The target was the HTH LytTR-type domain-containing protein from Lacihabitans soyangensis, or possibly one domain of it: MKHLPRKQHLELLYHAKDIVSHIESEKNYSCFYLKNGKRILMSYTLSTYQGALESSFIRINRSVLINKSEIVQISKNGVLTNKGENFIISRRRISEVLKHLSFNA

The binder was a nanobody of 125 residues, and the starting design read: QVQLVESGGGSVQAGGSLRLSCAASGTTLNDYIIGWFRQAPGKEREGVAALLASDGITYYADSVKGRFTVSLDNAKNTVYLQMNSLKPEDTALYYCAAGRYYGLNLASESVYGYWGQGTQVTVSA

The two are predicted to dock like this:
């Protein structure tokens, strides 16, 4: 089956915080990169998934949503992941990304 | 090379105010994350406040919100912690800290690579 049924689509989204490392835009679709190295092309745009996954993922530029659990370091210039990957934070999104910082004393 | 020196501590009665200063040398603070931490006798050191120097964004522990304000004077390369409505529970050794890299939790000591020696604040009933 080339398209996920609605139930499996929702199930993937429910588990995304545990199994998806990041999501990249691909034209009008979104490519989910799984922590196991597999990729799944999903039917909606990145902005749609950003809304659905806002508690667990951060939009850092026009083409990337990144799982908070993958982040080791955030700076104004980018995000460093626990796998050593670097992703750029777009200039206009810096303020939005900084909203995900916390102060839990 | 980077040095942080706190000052302004002292004794005050409950309800009073103090302003702590953290003067930096060896660098300019304008690109740093600056944190204030405190350690009460017999307790673990805890985060009090943080400032993202370049953005002006501030964070506070729930126990001090509305009473404490952090600010930066770039010309003096000095961070302030204004402490109002002080309580005996605020009695602690207060530390200034600075870091170059953001962690997700700015109250975590691991975010900060430079630390001052601390200034004592004592609030009597």
């Amino acid at each position: 089956m080339k398209h996920l049924p609605r139930k499996q689509h929702l199930e993937l989204l429910y588990h995304a915080k545990d199994i998806v490392s990041h999501i990249e835009s691909e034209k009008n679709y979104s490519c989910f990169y799984l922590k196991n190295g597999k990729r799944i092309l999903m039917s909606y745009t990145l902005s749609t998934y950003q809304g659905a996954l806002e508690s667990s993922f951060i939009r850092i530029n026009r083409s990337v949503l990144i799982n908070k659990s993958e982040i080791v370091q955030i700076s104004k210039n980018g995000v460093l992941t626990n796998k050593g990957e670097n992703f750029i934070i777009s200039r206009r999104r810096i303020s939005e990304v900084l909203k995900h910082l916390s102060f839990n004393a | 090379q980077v040095q942080l020196v706190e000052s302004g501590g002292g004794s005050v009665q409950a309800g009073g105010s103090l302003r702590l200063s953290c003067a930096a040398s060896g660098t300019t603070l304008n690109d740093y994350i600056i944190g204030w931490f405190r350690q009460a006798p017999g307790k673990e050191r805890e985060g009090v406040a943080a400032l993202l120097a370049s953005d002006g964004i501030t964070y506070y522990a729930d126990s001090v919100k509305g009473r404490f304000t952090v600010s930066l004077d770039n010309a003096k390369n000095t961070v302030y912690l204004q402490m109002n409505s002080l309580k005996p529970e605020d009695t602690a050794l207060y530390y200034c800290a600075a870091g170059r890299y953001y962690g997700l939790n700015l109250a975590s000591e691991s975010v900060y690579g430079y630390w001052g020696q601390g200034t004592q604040v004592t609030v009597s009933a």

LytTR domains are best known as DNA-binding modules of bacterial transcription regulators. Residues of both chains are numbered sequentially, not by an antibody scheme. All structures and outcomes here were computed from models and interface scores; nothing was measured in an experiment.

The site on the target combined a strand (Gln73, Ile74, Ser75) and the neighboring Lys76 with helix residues Lys68 and Leu98 and a loop running from Leu101 to Ala105. It offered greasy side chains, an aromatic ring at Phe103, exposed backbone and two lysines. In the starting model, the binder's CDR2 placed Tyr59 on target Leu101 and Phe103, and paired Asp55 with target Lys76 in a salt bridge. Its CDR3 ran along the strand and loop, with Tyr102, Leu104 and Leu106 all forming backbone hydrogen bonds to the target.

## Trial 1: asparagine 105 to tyrosine

Scoring asparagine 105 to tyrosine suggested much poorer binding to the target. Asn105, in CDR3, had packed on target Asn104 and used its side chain to hydrogen-bond that residue's backbone. The variant gave no pose reliable enough to show what tyrosine did instead, so the contacts could not explain the size of the loss. The starting design remained the best design so far.

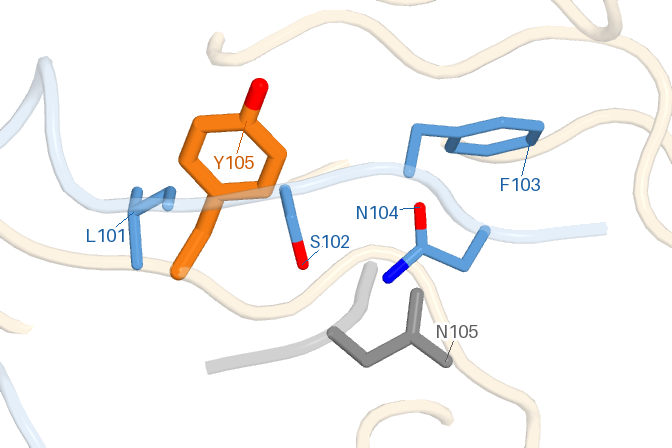
Asparagine 105 to tyrosine, laid onto the earlier design's pose, with the old side chain in gray, the new one in orange and target residues Leu101, Ser102, Phe103 and Asn104 in blue. Throughout, dashed lines are the polar contacts of just the one model drawn; the description keeps to bonds found in a majority of the models.

## Trial 2: glycine 103 to phenylalanine, alanine 107 to valine

The model said that glycine 103 to phenylalanine with alanine 107 to valine greatly weakened the interface with the target. Both positions lie in CDR3. Gly103 had made only marginal contact with target Leu101, while Ala107 had packed on Phe103, Asn104 and Ala105. Both substitutions added bulk, which may have been hard to fit, but no dependable pose emerged and the two effects could not be separated. Neither was kept.

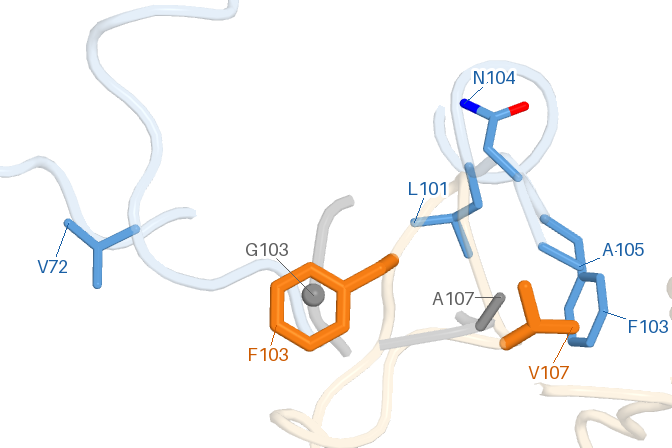
Glycine 103 to phenylalanine and alanine 107 to valine, laid onto the earlier design's pose, near target residues Val72, Leu101, Phe103, Asn104 and Ala105.

## Trial 3: tyrosine 59 to leucine, asparagine 105 to serine

It was tyrosine 59 to leucine, together with asparagine 105 to serine, whose consequences were computed here: predicted binding worsened. In CDR2, Tyr59 had packed on target Leu101 and Phe103 and hydrogen-bonded the backbone of Leu98 through its side chain. Leucine is greasy but has neither an aromatic ring nor a hydroxyl, a plausible part of the loss. Serine 105 may have contributed too, and the new contacts could not be read with confidence. The starting design stood.

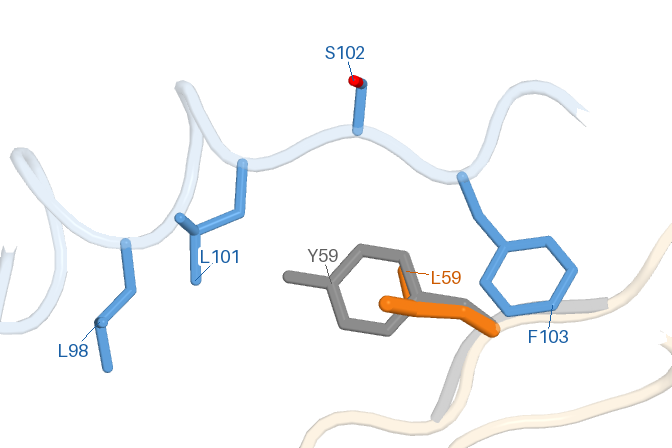
Tyrosine 59 to leucine, laid onto the earlier design's pose, near target residues Leu98, Leu101, Ser102 and Phe103.

## Trial 4: leucine 104 to asparagine, leucine 106 to tryptophan

For the variant with leucine 104 to asparagine and leucine 106 to tryptophan, the predicted strength of binding shrank greatly. In CDR3, Leu104 had packed on target Ile74 and Leu106 on target Leu101, and the backbone of each had hydrogen-bonded that of Ser102. Asparagine is polar where a greasy side chain had sat, and tryptophan is much bulkier than leucine; either could have hurt. With no trustworthy pose, the blame could not be divided, and both leucines stayed.

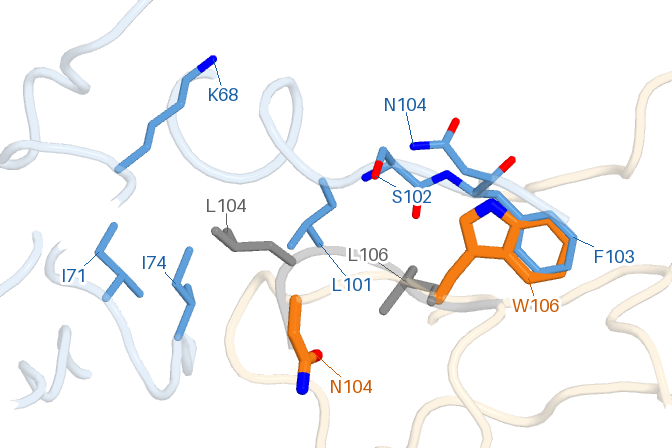
Leucine 104 to asparagine and leucine 106 to tryptophan, laid onto the earlier design's pose, near target residues including Lys68, Ile71, Ile74, Leu101 and Ser102.

## Trial 5: asparagine 105 to proline

Against the best design so far, asparagine 105 to proline likely lost on binding, and by a wide margin. The residue being replaced was again the CDR3 asparagine that packed on target Asn104 and hydrogen-bonded its backbone. Proline restricts the backbone, which may have disturbed a loop whose neighbors bind through theirs. That remained an inference, because the model settled on no clear pose. Asn105 was retained.

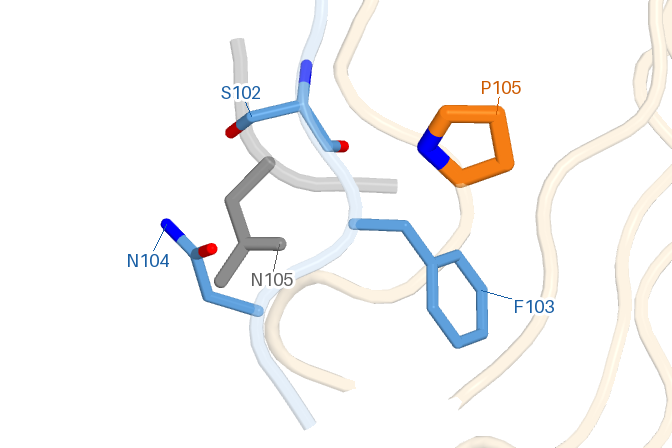
Asparagine 105 to proline, laid onto the earlier design's pose, near target residues Ser102, Phe103 and Asn104.

## Trial 6: asparagine 105 to tyrosine, glycine 113 to aspartate

With asparagine 105 to tyrosine and glycine 113 to aspartate, predicted binding came out far stronger than for the best design so far. Tyr105 packed on target Asn104 and Ala105, replacing the asparagine's hydrogen bond with broader contact. Position 113, late in CDR3, had no steady target contact before or after. Elsewhere, Tyr59 gained packing on Ser102 and Ala61 on Phe103. Tyrosine 105 alone had scored badly in the starting design, so aspartate 113 or the combination seemed to matter, though the contacts did not show how. Both substitutions were carried forward.

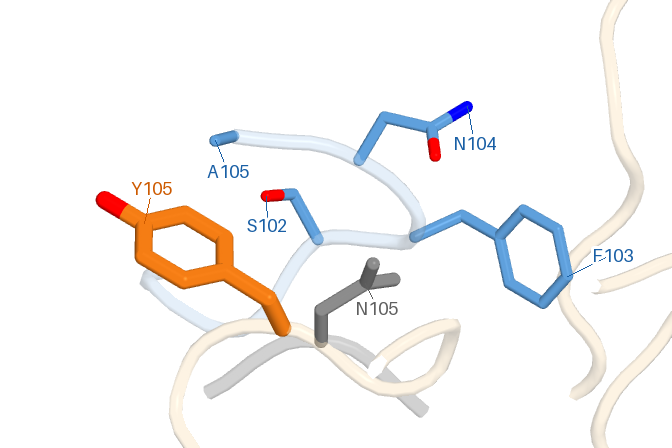
Asparagine 105 to tyrosine near target residues Ser102, Phe103, Asn104 and Ala105.

## Trial 7: tyrosine 101 to aspartate, tyrosine 105 to asparagine

Scoring tyrosine 101 to aspartate with tyrosine 105 to asparagine suggested poorer binding to the target. In CDR3, Tyr101 had packed on target Gln73 and Ser75; aspartate kept only slight contact with Gln73. Asparagine 105 recovered the hydrogen bond to the backbone of Asn104 but lost the packing on Ala105. The smaller side chains covered less of the target, a likely contributor, though the two losses could not be weighed separately. Both tyrosines stayed in the best design so far.

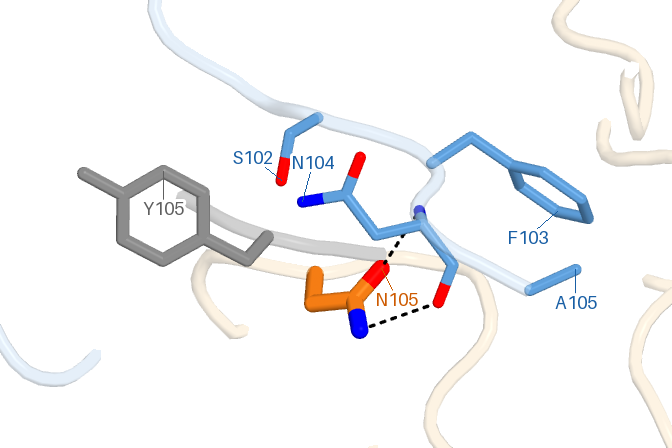
Tyrosine 105 to asparagine near target residues Ser102, Phe103, Asn104 and Ala105.

## Trial 8: tyrosine 101 to histidine, tyrosine 102 to proline

The model said that tyrosine 101 to histidine with tyrosine 102 to proline greatly weakened the interface with the target. Tyr102 had been a central CDR3 contact, packing on target Ile74, Ser75, Lys76, Leu98 and Leu101 and sharing a backbone hydrogen bond with Ile74. Proline is smaller and has no aromatic ring, so much of that packing was probably lost. The pose was too uncertain to confirm this or to isolate histidine's part. Neither substitution was adopted.

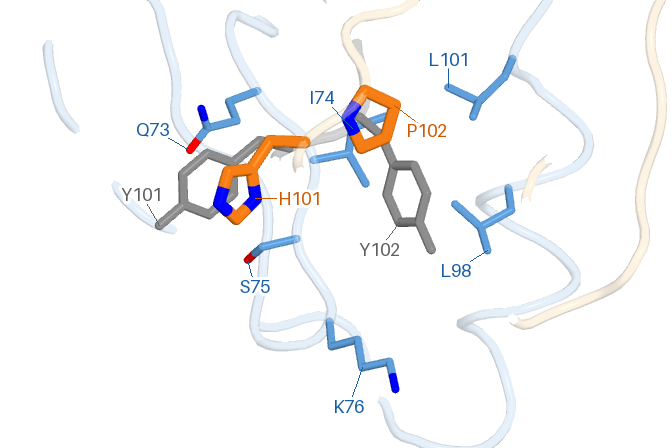
Tyrosine 101 to histidine and tyrosine 102 to proline near target residues Gln73, Ile74, Ser75, Lys76, Leu98 and Leu101.

## Trial 9: leucine 104 to tyrosine

It was leucine 104 to tyrosine, tested alone, whose consequences were computed here: predicted binding worsened greatly. In the best design so far, Leu104 packed on target Lys68, Ile71 and Ile74, while its backbone hydrogen-bonded that of Ser102. Tyrosine is larger and carries a polar hydroxyl, so it may have fitted this mostly greasy spot poorly. No firm pose was available to test that reading. Leucine was kept.

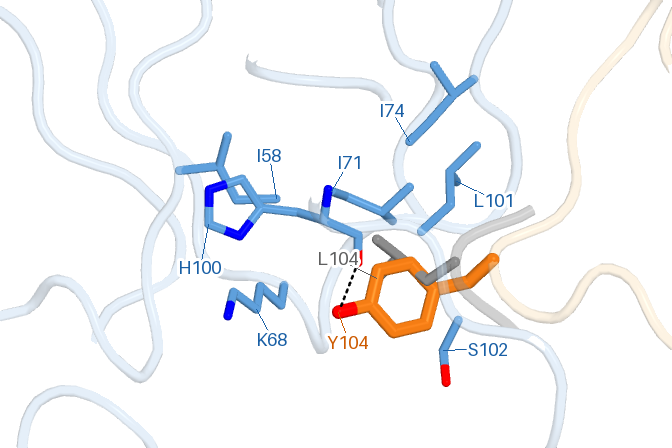
Leucine 104 to tyrosine near target residues including Ile58, Lys68, Ile71, Ile74 and His100.

## Trial 10: aspartate 55 to serine, tyrosine 105 to serine

For the variant with aspartate 55 to serine and tyrosine 105 to serine, the predicted strength of binding shrank greatly. Asp55, in CDR2, had held a salt bridge with target Lys76, and Tyr105 had packed on target Asn104 and Ala105. Serine carries no charge for the first role and little bulk for the second. Both losses were plausible causes, but the modelled contacts were unreliable and neither change was isolated. The best design so far was unchanged.

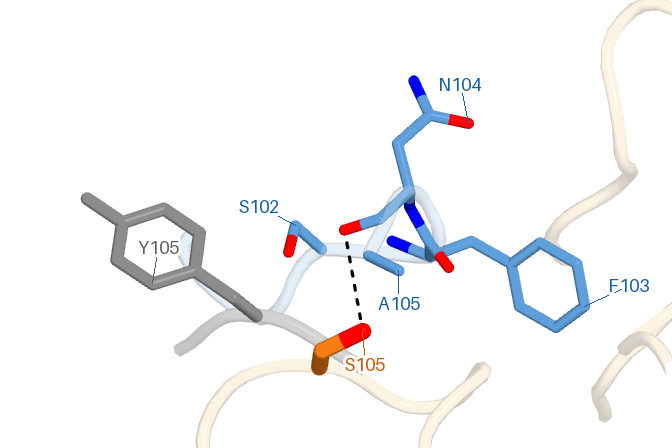
Tyrosine 105 to serine near target residues Ser102, Phe103, Asn104 and Ala105.

## Trial 11: tyrosine 102 to aspartate

Against the best design so far, tyrosine 102 to aspartate likely lost on binding, again by a wide margin. This single substitution removed the aromatic ring that had packed across target Ile74, Leu98 and Leu101, beside Ser75 and Lys76. A small, charged side chain would suit those greasy neighbors poorly, even with a lysine close by. The variant's own contacts could not be established. Tyr102 stayed.

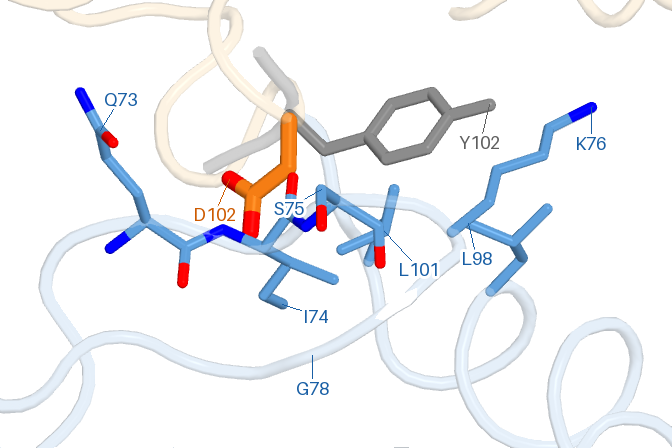
Tyrosine 102 to aspartate, laid onto the earlier design's pose, near target residues including Ile74, Ser75, Lys76, Leu98 and Leu101.

## Trial 12: glycine 103 to proline, tyrosine 105 to glycine

With glycine 103 to proline and tyrosine 105 to glycine, predicted binding came out far weaker than for the best design so far. Gly103 had only grazed target Leu101, whereas Tyr105 had packed on Asn104 and Ala105. Glycine has no side chain to replace that packing, one probable source of loss. Proline may have added another by restricting the loop, but no secure pose separated the two. Both original residues remained.

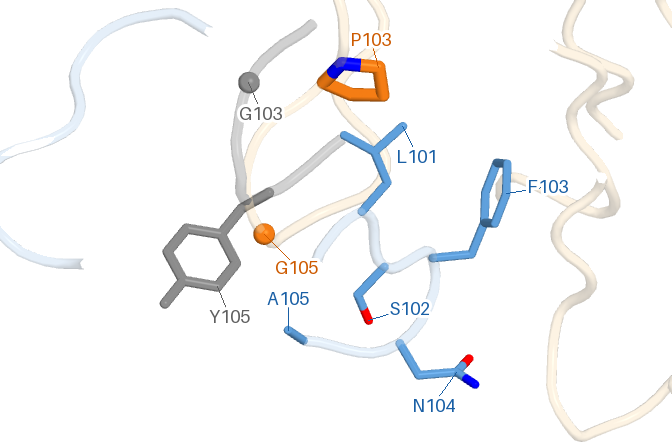
Glycine 103 to proline and tyrosine 105 to glycine near target residues Leu101, Ser102, Phe103, Asn104 and Ala105.

## Trial 13: tyrosine 59 to arginine

Scoring tyrosine 59 to arginine suggested much poorer binding to the target. Tyr59 had packed on target Leu101, Ser102 and Phe103. Arginine kept the packing on Phe103 and its side chain hydrogen-bonded the backbone of Lys99 and Leu101, but the packing on Leu101 and Ser102 disappeared. The new hydrogen bonds apparently did not repay the loss of a neutral aromatic side chain. Tyrosine was retained.

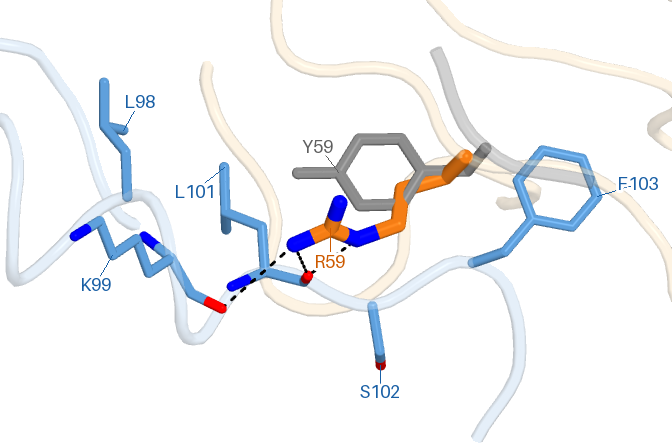
Tyrosine 59 to arginine near target residues Leu98, Lys99, Leu101, Ser102 and Phe103.

## Trial 14: glycine 99 to serine

The model said that glycine 99 to serine strengthened the interface with the target, a plain gain. Position 99 opens CDR3, and neither glycine nor serine made a steady target contact there. The contacts therefore did not explain the improvement; an indirect effect on the loop was possible but not shown. Serine 99 joined tyrosine 105 and aspartate 113 in the best design so far.

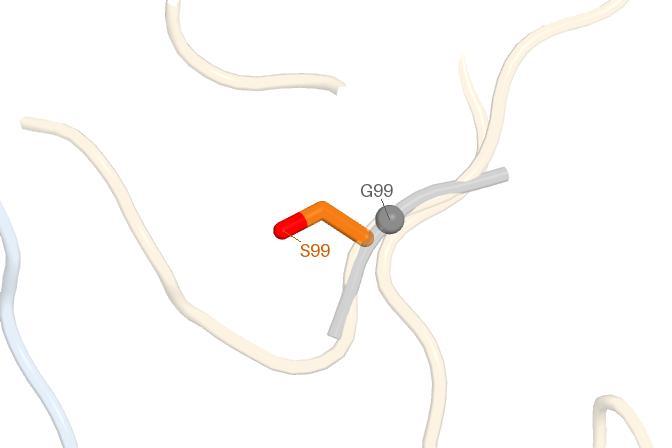
Glycine 99 to serine, with no target residue close enough to be drawn.

## Trial 15: tyrosine 59 to threonine

It was tyrosine 59 to threonine whose consequences were computed here: predicted binding worsened greatly. Threonine still packed on target Phe103 but no longer on Leu101 or Ser102. Away from the substitution, the salt bridge between binder Asp55 and target Lys76 also vanished, as did Tyr102's packing on that lysine. Threonine is much smaller than tyrosine and not aromatic, which probably explained the lost coverage at position 59. The tyrosine stayed.

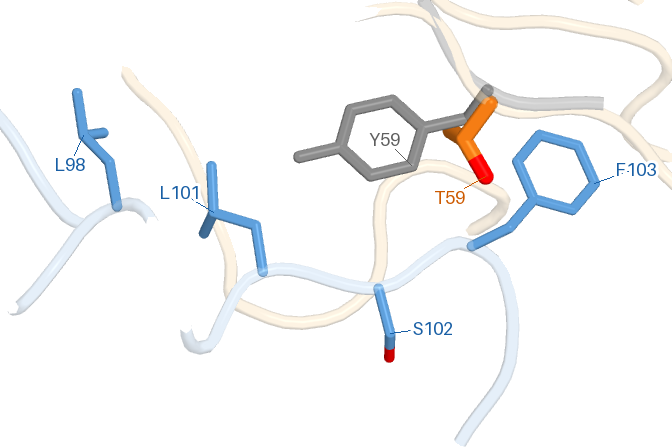
Tyrosine 59 to threonine near target residues Leu98, Leu101, Ser102 and Phe103.

## Trial 16: asparagine 30 to serine

For the asparagine 30 to serine variant, the predicted strength of binding persisted, about equal to that of the best design so far. Position 30 lies in CDR1, and neither side chain made a steady contact with the target. Exchanging one small polar residue for another away from the interface plausibly changed little. The substitution was not carried forward.

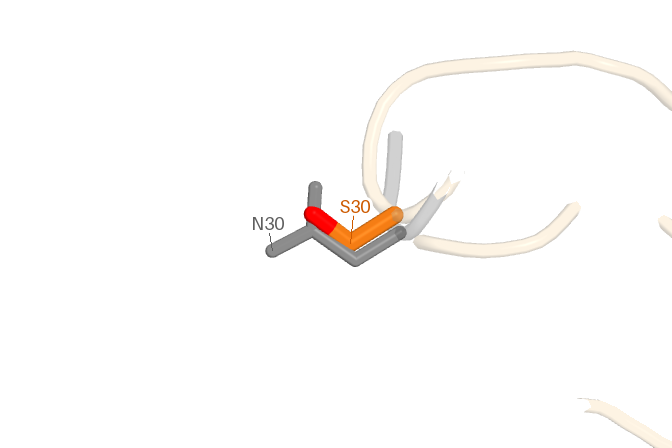
Asparagine 30 to serine, with no target residue close enough to be drawn.

## Trial 17: leucine 104 to aspartate, tyrosine 105 to phenylalanine

Against the best design so far, leucine 104 to aspartate with tyrosine 105 to phenylalanine likely lost on binding, and heavily. Leu104 had packed on target Lys68, Ile71 and Ile74. Aspartate's charge would suit the two isoleucines poorly, despite the nearby lysine. Phenylalanine kept an aromatic ring at 105 but dropped the hydroxyl; its separate effect stayed unknown, as no clear pose emerged. Leu104 and Tyr105 were kept.

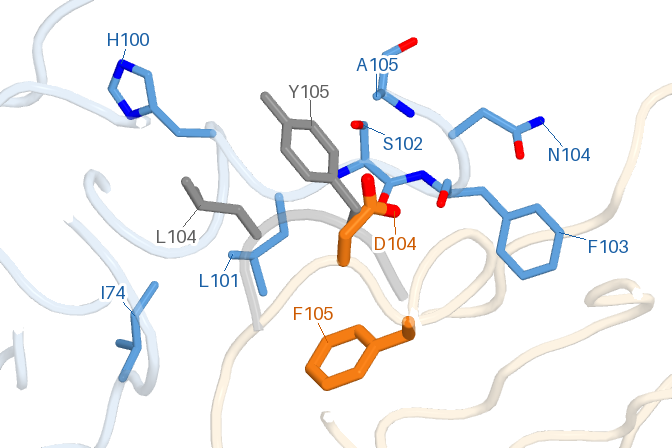
Leucine 104 to aspartate and tyrosine 105 to phenylalanine, laid onto the earlier design's pose, near target residues including Ile74, His100, Leu101, Asn104 and Ala105.

## Trial 18: tyrosine 105 to arginine

With tyrosine 105 to arginine, predicted binding came out far weaker than for the best design so far. Tyr105 had packed on target Asn104 and Ala105, neither of which offers a negative charge to pair with arginine. Losing the aromatic ring for an unpaired charge may have been costly, though the pose was too uncertain to confirm it. Tyrosine 105 was retained.

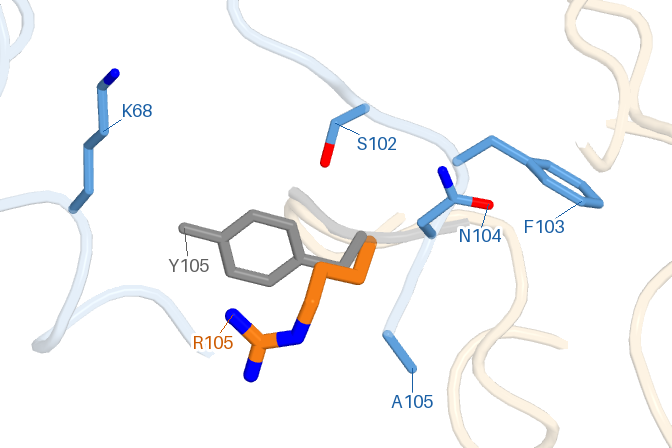
Tyrosine 105 to arginine near target residues Lys68, Ser102, Phe103, Asn104 and Ala105.

## What this target wants from a binder

The overall best was the design from trial 14, with serine 99, tyrosine 105 and aspartate 113, predicted to bind far better than the start: QVQLVESGGGSVQAGGSLRLSCAASGTTLNDYIIGWFRQAPGKEREGVAALLASDGITYYADSVKGRFTVSLDNAKNTVYLQMNSLKPEDTALYYCAASRYYGLYLASESVYDYWGQGTQVTVSA

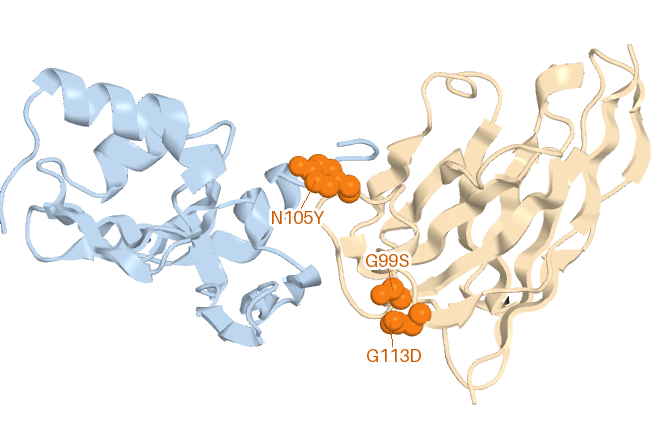
The whole final complex, with the target in pale blue, the binder in pale orange and the side chains that differ from the start as orange spheres.

Its modelled interface carried only moderate confidence, so these lessons describe what the predictions favor. They favor tyrosine at 59, over target Leu101, Ser102 and Phe103: arginine and threonine each lost heavily alone, and leucine lost in a pair. Tyrosine is also favored at 102, against target Ile74, Leu98 and Leu101, where aspartate alone was costly. Position 104 calls for leucine beside target Ile71 and Ile74; tyrosine failed there alone, and asparagine and aspartate failed in pairs.

At 105, tyrosine is favored against target Asn104 and Ala105, but only with aspartate 113 present; alone in the starting design it lost badly. Arginine is best avoided there. An acidic residue at 55, facing target Lys76, and tyrosine at 101, near Gln73 and Ser75, look worth keeping, though both were tested only in pairs. The same doubt covers added bulk at 103, 106 and 107. Serine 99 helped without touching the target, a reminder that contacts alone do not account for every predicted gain.